Biochemist: The starting design is a nanobody against a bacterial cyclophilin-like domain-containing protein.

The nanobody sequence is: QVQLQESGGGLVQAGGSLRLSCAVSGSISSLKSVGWYRQAPGKQREFVASIFSNGYILYRDSVKGRFTISRDNAKNTVYLQMNSLKPEDTAVYYCNAPYPGGSIFNEKDYYWGQGTQVTVSS

The target sequence is: MNEYIQIKNQDKIVIYKLNHSQAARDLIALLPLNQEVENYAHNEKITYLPKKIKTQKTPLASGGITTLAYFEPWHNLVFYYDDFGPYPGLYELGQLVKGQENIKKLSGMIEISEYHEETSIEI

The predicted pose of the binder on its target:
């Protein structure tokens, strides 16, 4: 099972390592996606998924500045670039591996796809 | 500017019911969500329930199946029907809502009511 996803926005690349949750598996099953990314608040970028994903046995997001999360009430992914607190319905899907400087700069259309690598994610 | 006013608190025996109301000054339909938090003496304030503008509802696990949140847009009011009350539900219940432009994930971005006391005797 591939554990990594890539967010591509023109020349900007962001890579997350997914956890082993049901929601992470459901997200992979929807890829690839081409979505508009939006600003929300002062600490996150969001994109709406085409359908709800299952959150059973999925850990709640509990903070950190580079979390990939899913907000169940709005069916959106959340790309954090600054700290946040826990909230009901906010689930953790994974953590950043590469491209922290690019998260805040994501804009317009993004491509979300599985990231496959013959070597480790050390790039 | 939005003001929130709770009502409906009181003393009730364990197993009983109460219905809380939160009157919203202004259009409730323009708020992303309206919810309820509670705080017992000496404890941190904790989430109870929330209803979103798209109709989605969240509950704290310990109240799911016993409490029901609902919204009446015509009356600009959110309700919390509390059934099968337990002594551990004793707390001040606060209505809240995020202000426009604020984050629903940041409690400092919320309007808060003054609270209404719920006391459940064993």
């Amino acid at each position: 099972m591939n554990e990594y996803i890539q967010i591509k926005n023109q020349d900007k690349i962001v890579i997350y390592k997914l956890n082993h949750s049901q929601a992470a598996r459901d997200l992979i099953a929807l890829l690839p996606l081409n979505q508009e990314v939006e600003n929300y608040a002062h600490n996150e970028k969001i994109t709406y998924l085409p359908k709800k994903i299952k959150t059973q046995k999925t850990p709640l997001a509990s903070g950190g500045i580079t979390t990939l999360a899913y907000f169940e009430p709005w069916h959106n992914l959340v790309f954090y670039y600054d700290d946040f607190g826990p909230y009901p319905g906010l689930y953790e899907l994974g953590q950043l591996v590469k491209g922290q400087e690019n998260i805040k700069k994501l804009s317009g259309m993004i491509e979300i796809s599985e990231y496959h690598e013959e070597t480790s994610i050390e790039i | 500017q939005v003001q929130l006013q709770e009502s409906g608190g009181g003393l009730v025996q364990a197993g009983g019911s109460l219905r809380l109301s939160c009157a919203v000054s202004g259009s409730i339909s323009s708020l992303k969500s309206v919810g309820w938090y509670r705080q017992a003496p000496g404890k941190q304030r904790e989430f109870v329930a929330s209803i979103f503008s798209n109709g989605y509802i969240l509950y704290r696990d310990s109240v799911k199946g016993r409490f029901t949140i609902s919204r009446d847009n015509a009356k600009n009011t959110v309700y919390l029907q509390m059934n099968s009350l337990k002594p551990e539900d004793t707390a001040v219940y606060y209505c809240n809502a995020p202000y426009p432009g604020g984050s629903i994930f940041n409690e400092k971005d919320y309007y808060w009511g003054q609270g209404t006391q719920v006391t459940v005797s064993s």

How does the nanobody sit?

Structural biologist: All structures and binding effects here are computed rather than measured. Numbering is sequential along each chain. In CDR2, Phe52 lies against the target's Phe71, Pro73 and Trp74, while Asn54 and Tyr56 hydrogen-bond to the target's Pro73 backbone and Glu72, respectively. In CDR3, Ile104 and Phe105 share an aromatic patch formed by target Tyr40, Phe71, Trp74 and Tyr87. Lys32 in CDR1 meets target Trp74, and framework Phe47 meets target Pro88.

Biochemist: What happens in the first trial, G102A/F105L in CDR3?

Structural biologist: It is predicted to be very harmful. Phe105 normally contacts target Tyr40, Glu44, Phe71 and Tyr87. Leucine may fill that space poorly, but the mutant cannot be placed reliably.

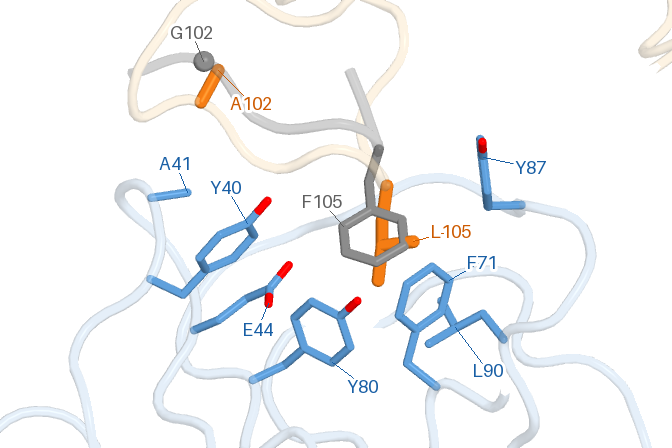
G102A/F105L near target Tyr40, Phe71 and Tyr87, with old side chains gray, new ones orange and target residues blue. Dashes in these pictures mark polar contacts in a single prediction; the text follows the consensus of the predictions, so the two can differ.

Biochemist: And Y56L/F105T?

Structural biologist: Predicted binding is far weaker. Two aromatic rings go, and leucine cannot reproduce Tyr56's hydrogen bond to target Glu72. No dependable model shows the new contacts.

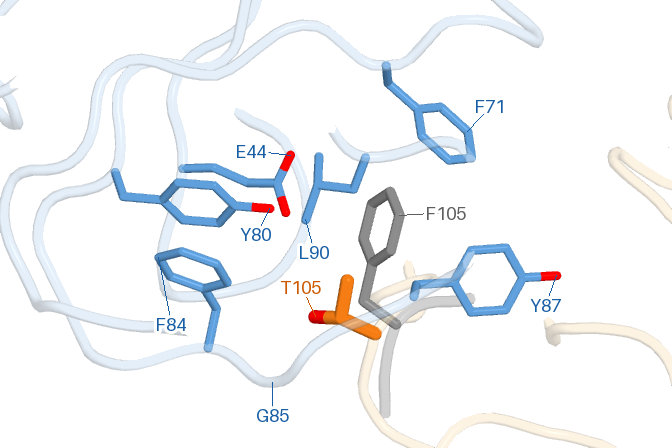
F105T beside target Glu44, Phe71 and Tyr87.

Biochemist: What about Y56S/I104W?

Structural biologist: That is expected to help, and it becomes the parent sequence, the base for further mutations. Ser56 hydrogen-bonds to the target's Pro73 backbone, replacing the bond to Glu72. Trp104 gives up a backbone hydrogen bond to target Tyr40 but spans Tyr40, Phe71, Trp74 and Tyr87, while the binder's Phe105 shifts to target Phe84 and Gly85. A broad indole plausibly suits this aromatic patch, though either mutation could supply the gain.

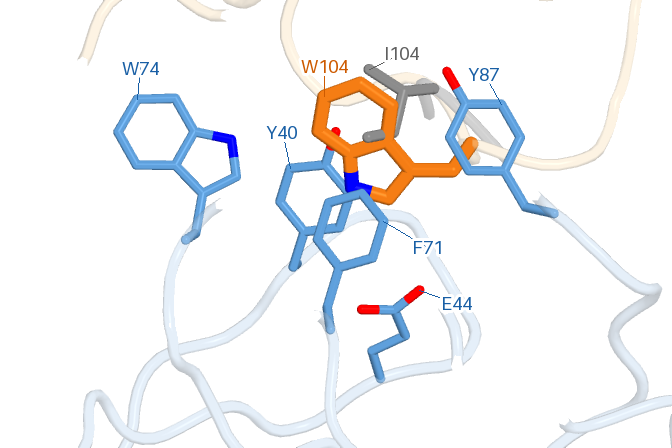
I104W among target Tyr40, Phe71, Trp74 and Tyr87.

Biochemist: How does S56V/F105Y compare?

Structural biologist: It is predicted to be harmless but no improvement, so the parent sequence stays. Val56 still touches target Pro73 without the hydrogen bond, and Tyr105 keeps the contacts with target Phe84 and Gly85.

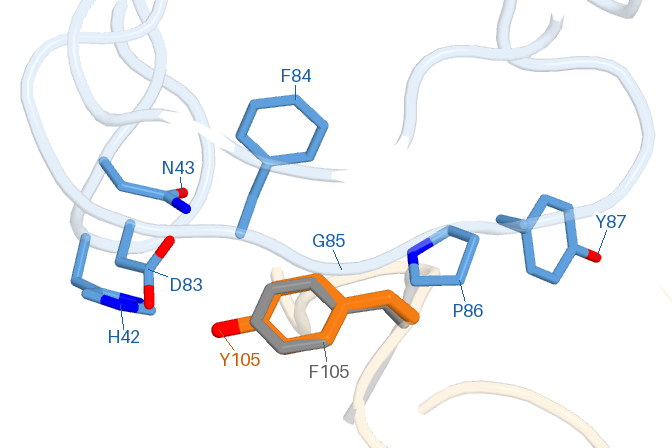
F105Y next to target Phe84 and Gly85.

Biochemist: And S50L/S103P?

Structural biologist: The predicted effect is positive, and both are carried forward. The two serines hardly reach the target. Now Leu50 in CDR2 rests on target Tyr87 and Pro88, Pro103 in CDR3 meets target Ala41, and the binder's Phe52 also reaches Tyr87. Added nonpolar contact or a stiffer loop could explain it.

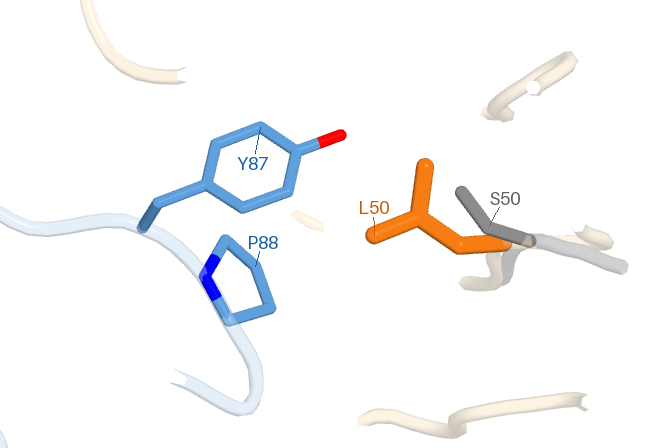
S50L beside target Tyr87 and Pro88.

Biochemist: What does F105N do?

Structural biologist: It is predicted to diminish binding sharply. Phenylalanine lies along target Asp83, Phe84 and Gly85, which the small, polar asparagine only grazes. The binder's Gly102 also loses its backbone hydrogen bond to target Tyr40, and Pro103 leaves target Ala41, suggesting that the ring helps position the loop.

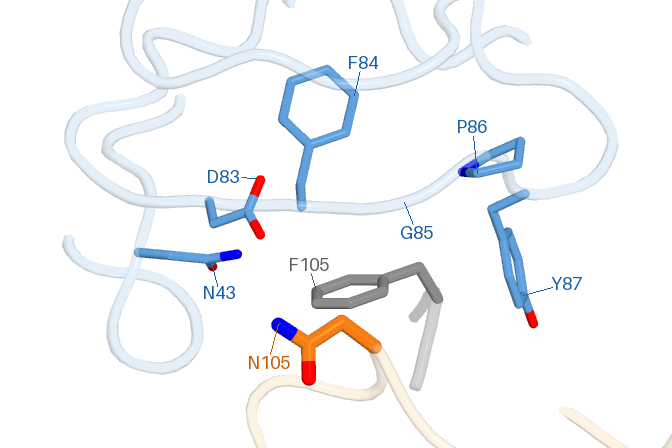
F105N near target Asp83, Phe84 and Gly85.

Biochemist: What about K32V/S53T?

Structural biologist: The pair is expected to hurt badly. In this parent sequence, Lys32 lies against target Tyr40 and hydrogen-bonds to it; the shorter, nonpolar valine touches target Trp74 instead. Position 53 in CDR2 makes little contact either way. The binder's Gly102 loses its bond to Tyr40 too, so a looser hold there may be responsible.

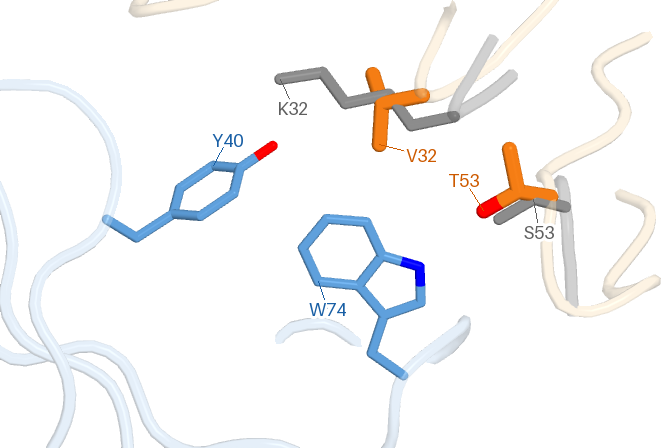
K32V/S53T with target Tyr40 and Trp74.

Biochemist: And L50F/F52W?

Structural biologist: The predicted effect is strongly negative. Leu50 and Phe52 together cover target Phe71, Pro73, Tyr87 and Pro88. Enlarging both may crowd that surface, although the modelled complex is too uncertain to tell.

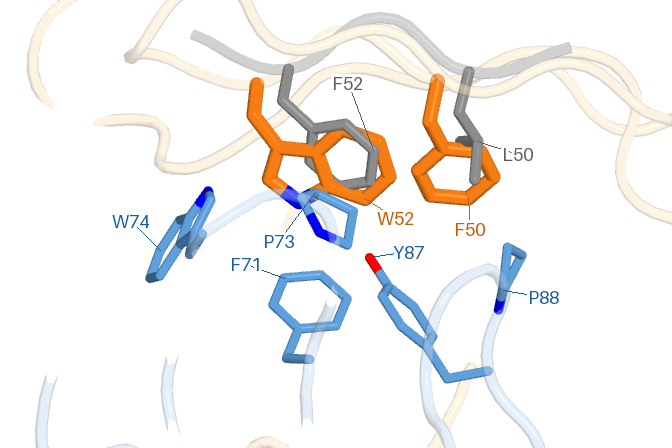
L50F/F52W near target Phe71, Pro73, Tyr87 and Pro88.

Biochemist: What does G102A do alone?

Structural biologist: It is predicted to boost binding and joins the parent sequence. The backbone hydrogen bond to target Tyr40 persists, while the binder's Tyr110 loses one to target Tyr87, so contacts don't explain the gain. Alanine may steady CDR3 by restricting its backbone.

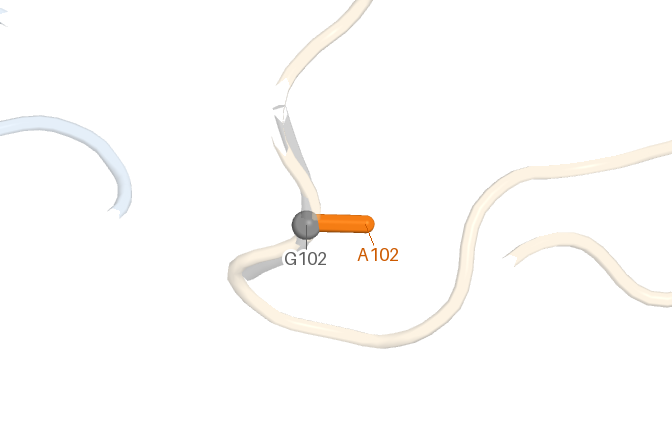
G102A, with no target residue near enough to draw.

Biochemist: How about F52Y?

Structural biologist: Predicted binding is much weaker. Phe52 nestles among target Phe71, Pro73, Trp74 and Tyr87, where an added hydroxyl may lack room or a polar partner. The mutant has no trustworthy placement to confirm that.

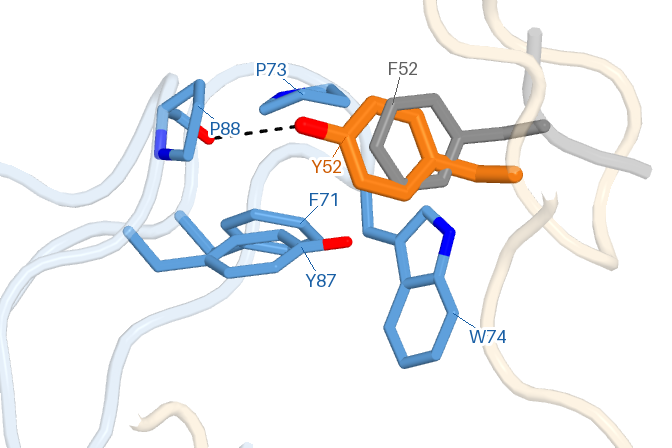
F52Y among target Phe71, Pro73, Trp74 and Tyr87.

Biochemist: And F105M?

Structural biologist: This mutation is predicted to be very harmful. Methionine keeps contact with target Gly85 but loses Phe84. A flexible hydrophobic chain seems a poor substitute for a flat ring.

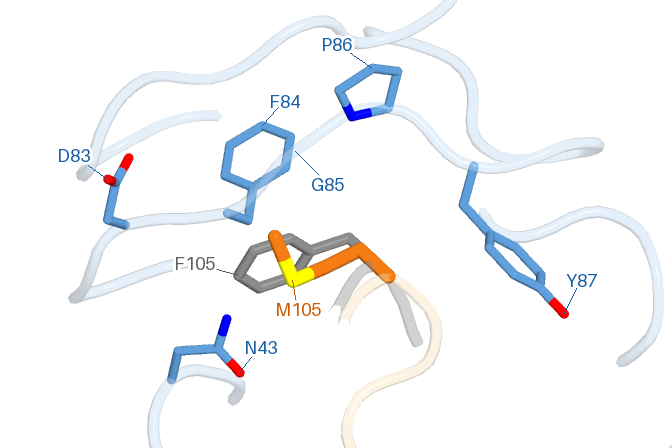
F105M beside target Phe84 and Gly85.

Biochemist: What comes of S33V/L50F?

Structural biologist: It is expected to hurt. Position 33 in CDR1 only brushes target Tyr87, before and after. Phe50 retains leucine's contacts with target Tyr87 and Pro88, but the binder's Phe52 loses Tyr87, perhaps displaced by its bulkier neighbor.

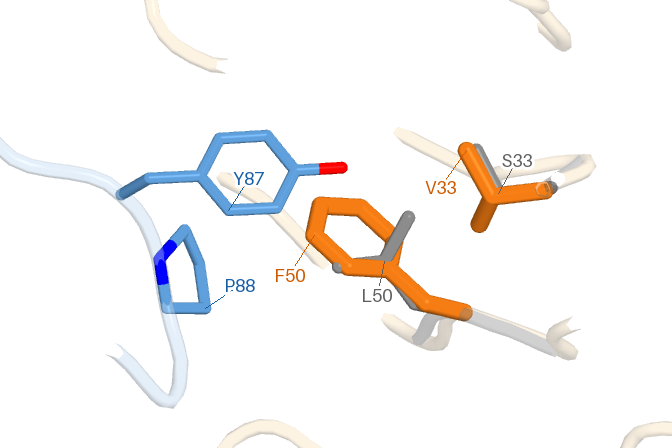
S33V/L50F near target Tyr87 and Pro88.

Biochemist: And W104F/F105L?

Structural biologist: Together they are predicted to diminish binding greatly. Both smaller residues keep the same target partners, though probably covering less of them. In CDR2, Phe52 loses target Tyr87 and Asn54 loses target Trp74. This trial cannot apportion the damage between the mutations.

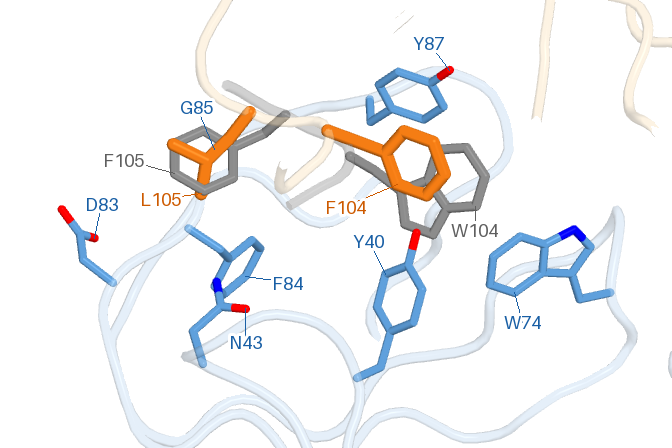
W104F/F105L with target Tyr40, Trp74, Phe84 and Tyr87.

Biochemist: What about G101A/F105Y?

Structural biologist: The predicted effect is negative. Position 101 in CDR3 still scarcely reaches target Ala41, and Tyr105 stays on target Phe84 and Gly85, so the contacts offer no explanation.

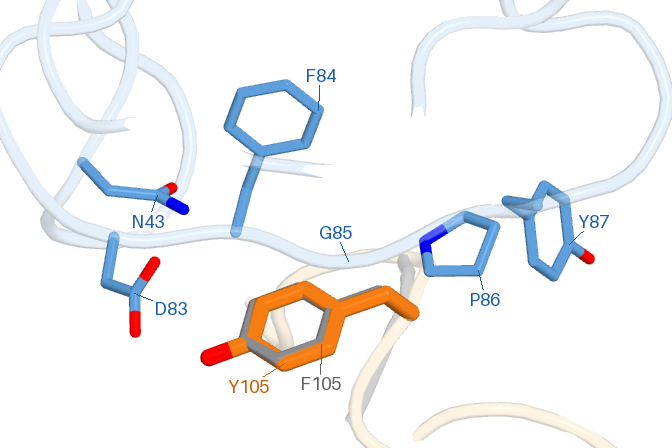
F105Y near target Asp83, Phe84 and Gly85.

Biochemist: And A102G/F105Y?

Structural biologist: That is expected to hurt a great deal. Gly102 keeps the backbone bond to target Tyr40, but Tyr105 loses target Phe84, and the binder's Lys32 moves from target Tyr40 to Trp74. Restoring glycine's flexibility may contribute, consistent with the predicted benefit of alanine there.

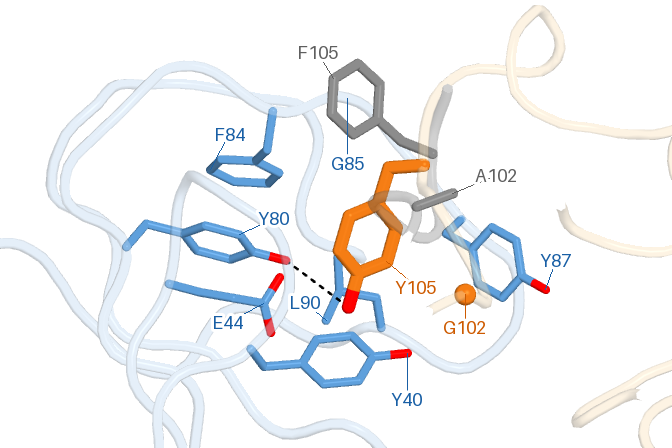
A102G/F105Y near target Tyr40, Phe84 and Gly85.

Biochemist: Which design is best overall?

Structural biologist: The one carrying S50L/Y56S/G102A/S103P/I104W. Its predicted binding is far stronger than the starting design's, and its interface is modelled with confidence.

Its sequence is: QVQLQESGGGLVQAGGSLRLSCAVSGSISSLKSVGWYRQAPGKQREFVALIFSNGSILYRDSVKGRFTISRDNAKNTVYLQMNSLKPEDTAVYYCNAPYPGAPWFNEKDYYWGQGTQVTVSS

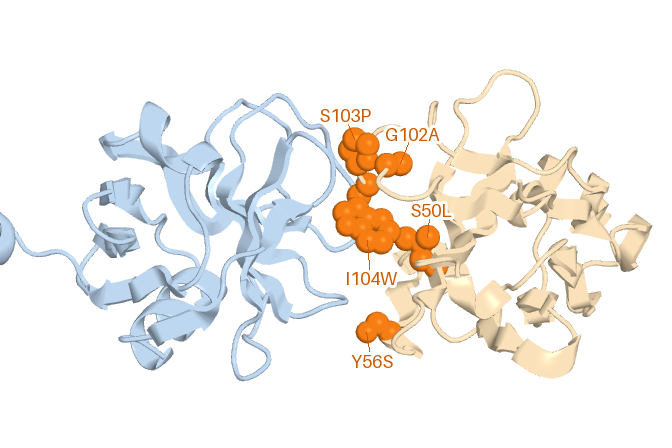
The whole final complex, with the target pale blue, the binder pale orange and side chains that differ from the start as orange spheres.

Biochemist: So what does this target want from a binder?

Structural biologist: The predictions favor closely fitted, mostly nonpolar contact with its aromatic residues and prolines. On the binder, that means a broad ring like Trp104 across target Tyr40, Phe71, Trp74 and Tyr87, with Phe52 alongside and Phe105 on target Phe84 and Gly85. Around that core, they favor medium-sized Leu50 on target Tyr87 and Pro88, long Lys32 by target Tyr40, and small, polar Asn54 and Ser56 at the target's Pro73 backbone. Ala102 and Pro103 may steady CDR3, though of the retained mutations only G102A is assessed alone.

The predictions argue against a hydroxyl at binder position 52 and nonaromatic residues at 105, where tyrosine also shows no advantage. Less directly, paired mutations warn against extra bulk at 50 and 52 or smaller side chains at 32 and 104.